Scientist: The target is a plasmid stabilization system protein from Gammaproteobacteria: MRGYRLSPQAEQTLEDVISWTIEHFGVGQAERYKDQLISRLAELAANEMPHGLTCSGLLAGQRDVVDLEYYREGRHYIIYRNTFDEILVLDFVHGSRDLKAILDELS

The starting binder is an 82-residue minibinder: MTIEEVLEAIRERAERYSRETGDHQSLLIARFAERALRRYRRTGNAERAVERLRLFFPVFRRSLPEEVLSLFRELIELVERA

A model of the two together, with the target as the first chain:
Amino acid sequence: MRGYRLSPQAEQTLEDVISWTIEHFGVGQAERYKDQLISRLAELAANEMPHGLTCSGLLAGQRDVVDLEYYREGRHYIIYRNTFDEILVLDFVHGSRDLKAILDELS
Amino acid sequence: MTIEEVLEAIRERAERYSRETGDHQSLLIARFAERALRRYRRTGNAERAVERLRLFFPVFRRSLPEEVLSLFRELIELVERA
Repeated sequence: MRGYRLSPQAEQTLEDVISWTIEHFGVGQAERYKDQLISRLAELAANEMPHGLTCSGLLAGQRDVVDLEYYREGRHYIIYRNTFDEILVLDFVHGSRDLKAILDELS
Repeated sequence: MTIEEVLEAIRERAERYSRETGDHQSLLIARFAERALRRYRRTGNAERAVERLRLFFPVFRRSLPEEVLSLFRELIELVERA
């Protein structure tokens, strides 16, 4: 079964997200949200429903974004490359952010 | 054990547990311990370096094996004594 791995940036962002959630909403909410995100990553990696959207539909048809996908989970977009062997999580981006601008920078 | 030794033990044991069981949450803890260890080596400030791991303990405790939980408790005690 396919797995996922986190880039160094995604690891840092996840650490920041968990810390922020503890500080603002407490341990219980942080545990639930962490479990929610991790479960979704496993589902995306397994190609199970639900699945992410390709960034080519969001970007202006640039040359090399066919593997780049995103999925909105809770308060964050999960940004990842979907390859044959795995998904590589590039980052988590708060839903209030300009996703298109961020994806343009990543491509 | 020193703070550095406990952090390295958490990283190693959580990663091993992840390899043996497929548990994703223990792999995350291994990565967070590795980051804390890098912060400690860079700054020499134990309390700041492990601040987030201390916060994470109650968030992750149900998904971690007792071996790793014991190391977390030791880490917390060492930092409080420092």

Where do they meet?

Colleague: Every structure and outcome here is a computational prediction, not a measurement. The binder's second and third helices lie against a mostly helical face of the target. There, the target's L14, I18, I22, V27, A30 and I38 offer nonpolar surface, bordered by charged E11, E15, D16, E31, K34 and D35, with Y4 on a nearby strand.

Scientist: The starting design is our parent sequence until a candidate improves on it. Would the binder mutation V59A be expected to raise or lower binding?

Colleague: Lower it, most likely. V59, in helix 3, nestles among the target's I22, V27, A30 and E31. Alanine keeps the backbone hydrogen bond to the target's K34 but cannot reach I22 or V27, and the binder's F56 also loses I22. The smaller side chain probably leaves this pocket underfilled.

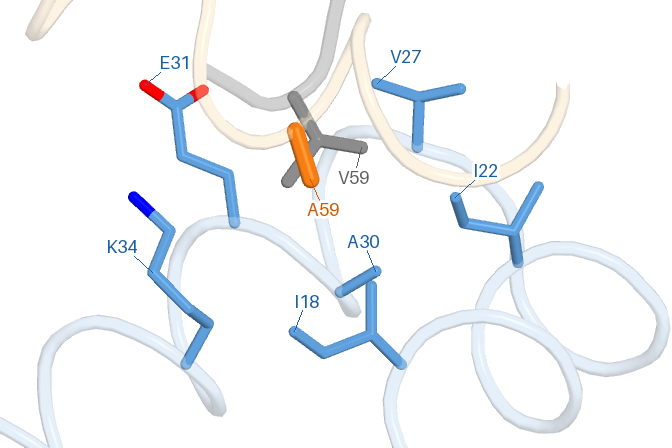
V59A beside the target's I22, V27, A30 and E31, with the old side chain gray, the new one orange and target residues blue. Each close-up shows one of several predicted models, with close polar atoms joined by dashes; the text goes by what most predictions agree on, which may be fewer bonds.

Scientist: Is R42E predicted to improve on the parent sequence?

Colleague: No, it is roughly equal. Neither arginine nor glutamate at this helix 2 position engages the target consistently, which may be why reversing the charge matters so little.

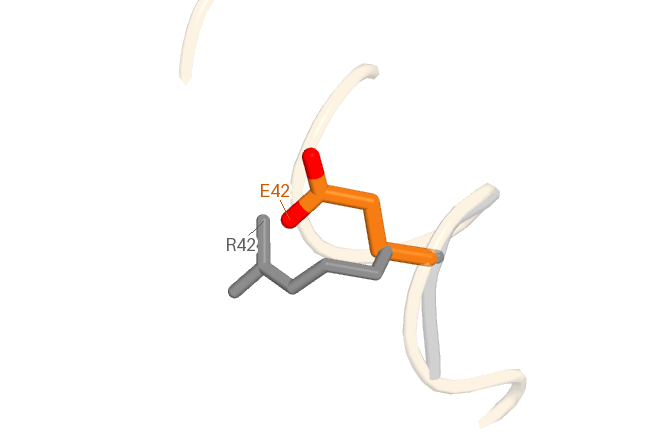
R42E, with no target residue close enough to draw.

Scientist: Which way does predicted binding move with L28K and V59L together?

Colleague: Sharply downward, with no reliable bound arrangement. In the parent sequence, L28 of helix 2 rests against the target's L14 and I38. Lysine would bring a charge to that greasy surface, while leucine might crowd the pocket that V59 fills. Either mutation could be responsible.

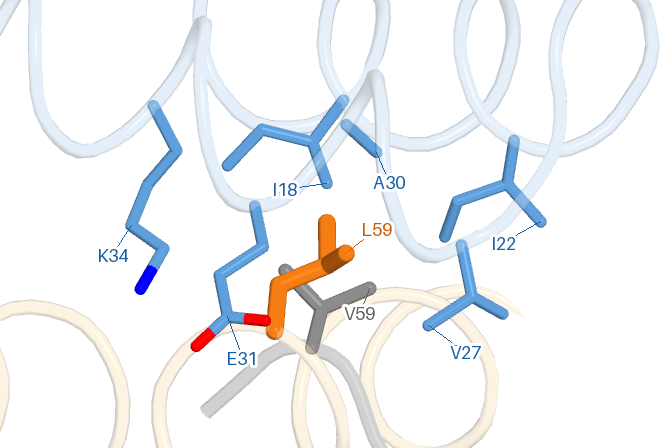
V59L, laid onto the parent sequence's pose, near the target's I22, V27, A30 and E31.

Scientist: Should R52K with F60L raise or lower binding?

Colleague: Lower it greatly, the prediction says. Both sit in helix 3. Lysine keeps arginine's salt bridge to the target's D16 but loses its hydrogen bond to S19. Leucine still touches the target's K34 but misses I18, which phenylalanine reaches. Keeping the charge and the hydrophobicity is apparently not enough, though the two effects cannot be separated.

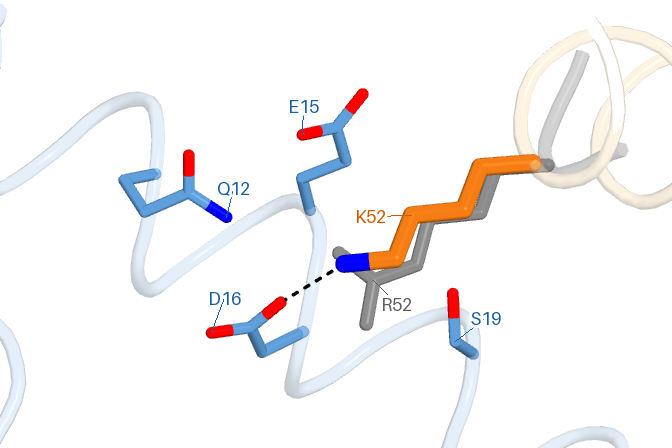
R52K near the target's Q12, E15, D16 and S19.

Scientist: Is the candidate with H24Q and Q25H a predicted improvement?

Colleague: Yes, and it becomes the parent sequence. In helix 2, H24 simply leans against the target's Y4, whereas glutamine adds a hydrogen bond to it. H25 keeps the hydrogen bond that Q25 makes to the target's K34 and lies against D35 instead of hydrogen bonding to it. K34 also exchanges its bond with the binder's V59 backbone for one with S63. The polar groups may be better matched, but the credit belongs to the pair.

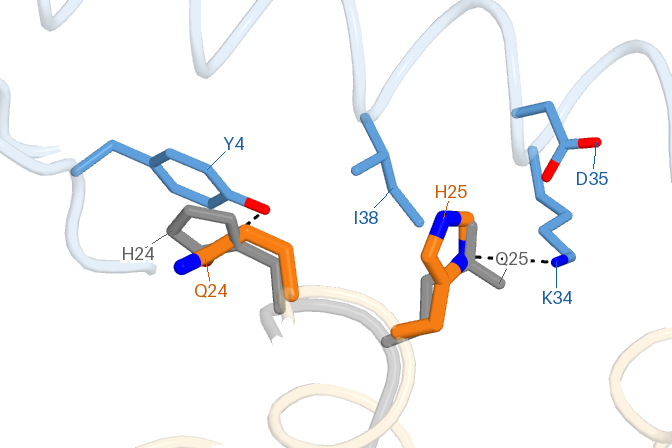
H24Q and Q25H with the target's Y4, K34, D35 and I38.

Scientist: Where does modelled binding go with F56Q and V59P?

Colleague: Far downward, and the binder finds no dependable placement. F56, in helix 3, normally covers the target's E15, I18, S19 and I22. Glutamine gives up that broad nonpolar ring, and proline, lacking a backbone NH, may distort the helix at position 59. Both are plausible causes.

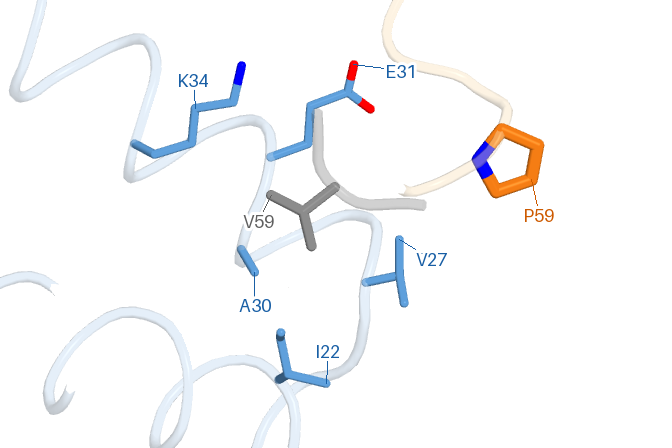
V59P, laid onto the parent sequence's pose, near the target's I22, V27, A30 and K34.

Scientist: Would R52G be expected to strengthen or weaken binding?

Colleague: Weaken it a great deal, most likely. In this parent sequence, R52 forms salt bridges with the target's E15 and D16 and a hydrogen bond with S19. Glycine holds none of them, and the binder's F56 slips away from S19 and I22. Arginine seems to anchor helix 3 at this acidic patch.

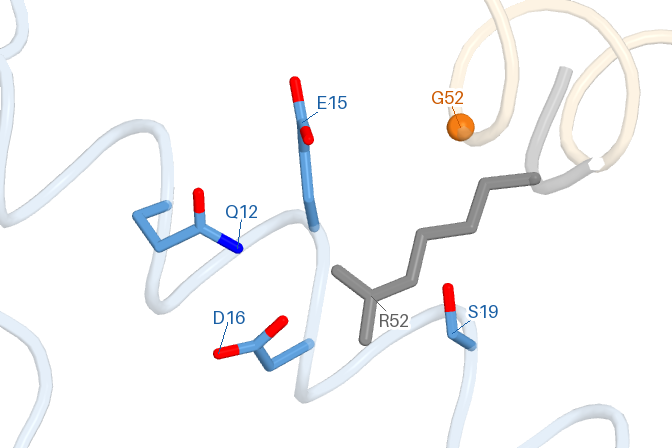
R52G near the target's Q12, E15, D16 and S19.

Scientist: Does L28I come out ahead of the parent sequence in the predictions?

Colleague: Yes, and it is carried forward with H24Q and Q25H. Isoleucine touches the same target residues as leucine, L14 and I38. Around it, the binder's Q24 gains contact with the target's A42, L27 with Y4, and L55 with S19, while R52 lies less closely against S19. Branching nearer the backbone may seat helix 2 better without sacrificing hydrophobicity.

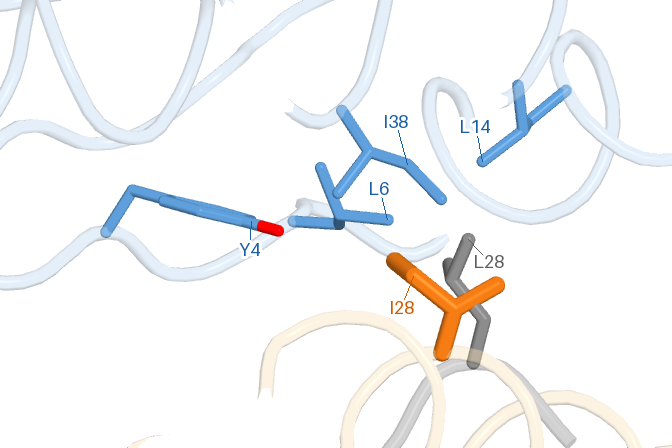
L28I among the target's Y4, L6, L14 and I38.

Scientist: Which direction does computed binding take with R52G and P58A?

Colleague: Downward. Glycine makes only a backbone hydrogen bond to the target's E15, in place of arginine's salt bridges and its bond to S19. In helix 3, P58 rests on the target's V27, which alanine only grazes. Both positions give up contact, so this candidate alone cannot divide the blame.

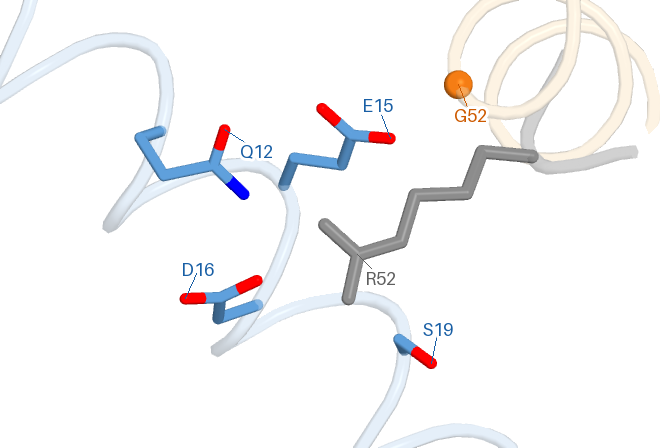
R52G, from the candidate that also carries P58A, near the target's E15, D16 and S19.

Scientist: Would F32A with F56Y be expected to raise or lower binding?

Colleague: Lower it, most likely. F32, in helix 2, covers the target's L14, E15 and I18, and alanine loses them all. Tyrosine at 56 keeps I18 and hydrogen bonds to E15, but leaves S19 and I22. The binder's Q24 also loses its bond to Y4. The added hydroxyl presumably cannot offset the pair's lost nonpolar contact.

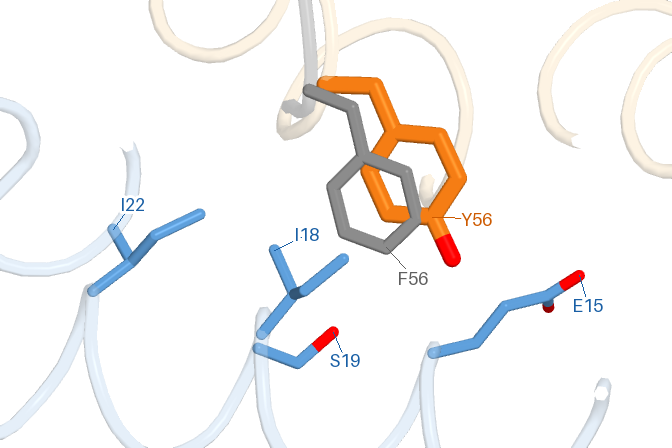
F56Y with the target's E15, I18, S19 and I22.

Scientist: Are E51R and E77A together predicted to be an improvement?

Colleague: No, about equal. Position 51 in helix 3 and position 77 in helix 4 have no lasting contact with the target before or after. Removing negative charge might seem useful against an acidic site, but these residues are probably too far from it.

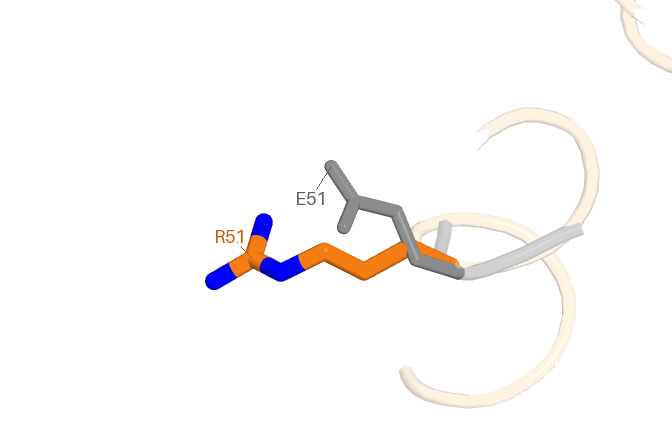
E51R, from the candidate that also carries E77A, with no target residue close enough to draw.

Scientist: Which way does predicted binding move with L55I?

Colleague: It stays essentially flat, so L55 remains. Both side chains reach from helix 3 to the target's S19 and I22. This spot appears to accept either shape.

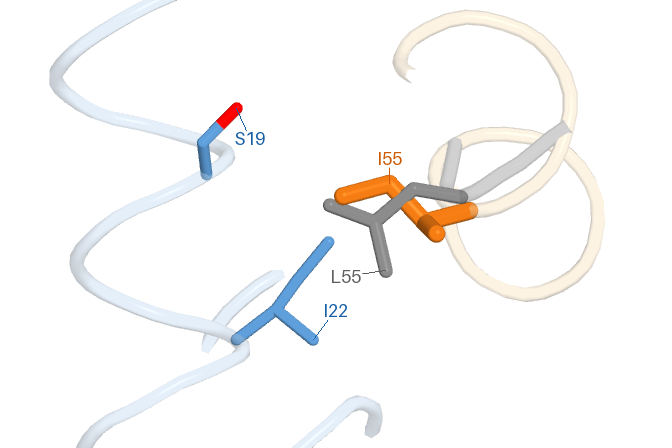
L55I beside the target's S19 and I22.

Scientist: On the parent sequence carrying I28, would R52G alone be expected to raise or lower binding?

Colleague: Lower it steeply, most likely. Again a backbone hydrogen bond to the target's E15 replaces arginine's network, and the binder's I28 shifts from the target's L14 toward Y4. Losing R52 is thus enough for a large predicted drop. The contacts do not explain why the drop is milder when P58A is included.

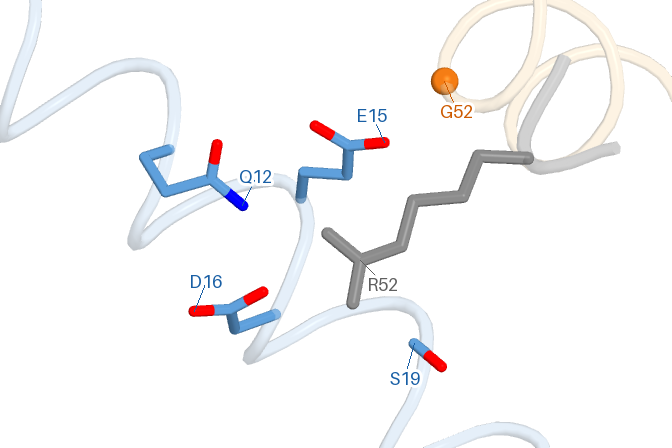
R52G as a single mutation, near the target's E15, D16 and S19.

Scientist: Is F56K with R62V a predicted improvement?

Colleague: No, a big step backward, with no trustworthy model of the complex. Lysine would put a charge where F56 covers the target's I18 and I22, and valine cannot make the salt bridge from R62, in helix 3, to the target's E31. Neither is isolated, though every candidate replacing F56 fares worse.

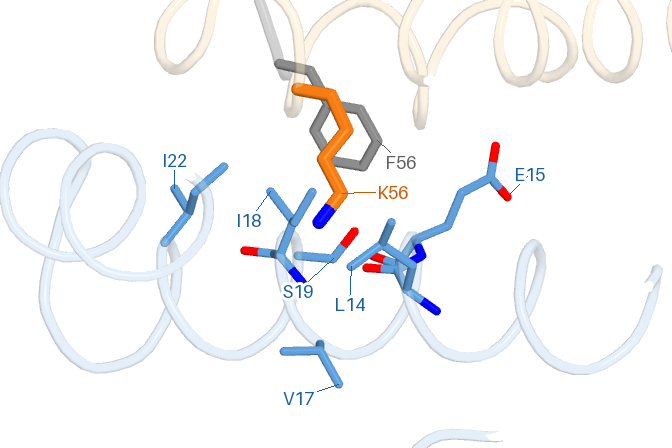
F56K, laid onto the parent sequence's pose, near the target's E15, I18, S19 and I22.

Scientist: Where does modelled binding go with V59A on the present parent sequence?

Colleague: Downward. Alanine keeps the target's A30 and makes a backbone hydrogen bond to K34, but loses I22, V27 and E31. The binder's F32 also leaves I18. As in the starting design, valine's extra bulk seems needed to fill the pocket.

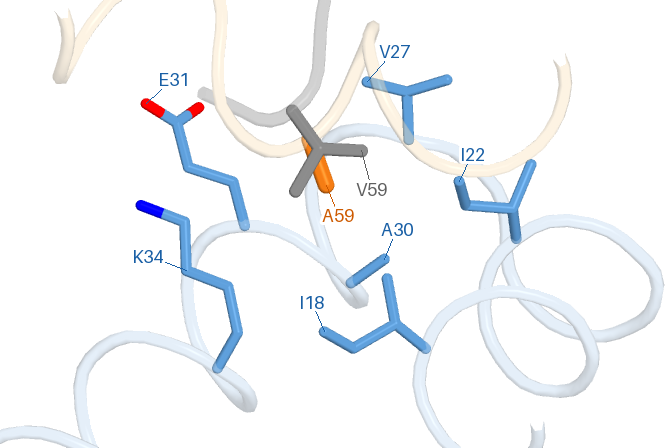
V59A on the updated parent sequence, near the target's I22, V27, A30 and K34.

Scientist: Should E51R by itself raise or lower binding?

Colleague: Neither; the prediction is about unchanged. Arginine, like glutamate, finds no regular partner on the target here. The binder's I28 gains a contact with the target's L6, without evident benefit.

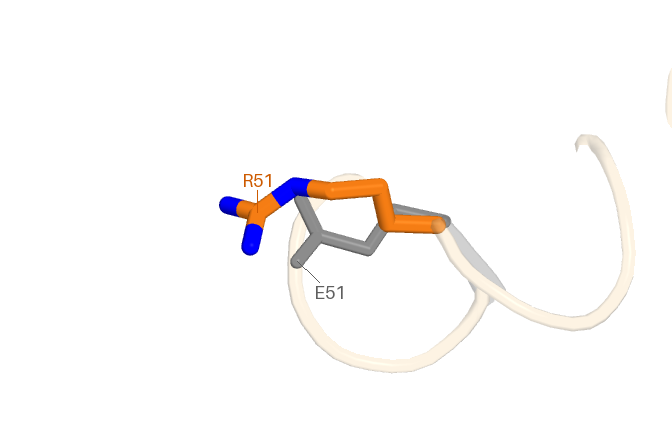
E51R as a single mutation, with no target residue close enough to draw.

Scientist: Is the candidate with R39Y and F60I predicted to improve on the parent sequence?

Colleague: No, it falls far behind. Tyrosine loses the salt bridge from R39, in helix 2, to the target's E15. Isoleucine at 60 misses the target's I18 and only brushes K34. This echoes the candidate containing F60L and suggests the ring's reach matters, although both carry a second mutation.

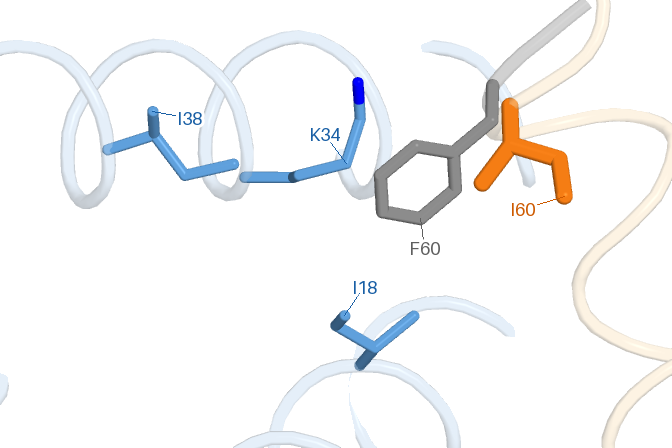
F60I near the target's I18, K34 and I38.

Scientist: Which design is best overall?

Colleague: The one carrying H24Q, Q25H and L28I. It is predicted to bind better than the start, and its interface is modelled with confidence.

Its sequence is: MTIEEVLEAIRERAERYSRETGDQHSLIIARFAERALRRYRRTGNAERAVERLRLFFPVFRRSLPEEVLSLFRELIELVERA

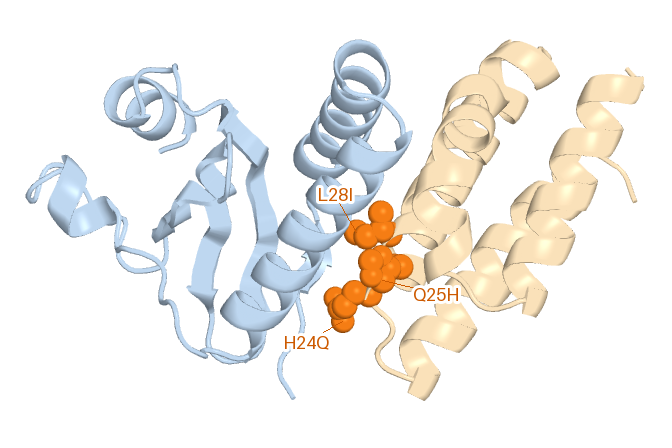
The final complex, with the target pale blue, the binder pale orange and the side chains that differ from the start as orange spheres.

Scientist: What does this target want from a binder?

Colleague: The predictions favor a closely fitted nonpolar center: the binder's I28 against the target's L14 and I38, V59 among I22, V27 and A30, and phenylalanines at 32, 56 and 60 around I18. The evidence is direct for I28 and V59, while that for the rings comes from paired mutations.

Around that center, they favor complementary polar side chains. The clearest is the binder's R52, spanning the target's E15, D16 and S19. The binder's R31, R35 and R39 also meet the acidic E11 and E15, and R62 meets E31, though none is tested alone. Q24 and H25 are favored as a pair, hydrogen bonding to the target's Y4 and K34.

Predicted binding suffers when V59 shrinks to alanine or R52 to glycine, and in candidates that put charge into the nonpolar center, replace its phenylalanines or introduce proline at 59. Position 55 accepts leucine or isoleucine, and the charge changes tried at 42, 51 and 77, away from the target, make little difference.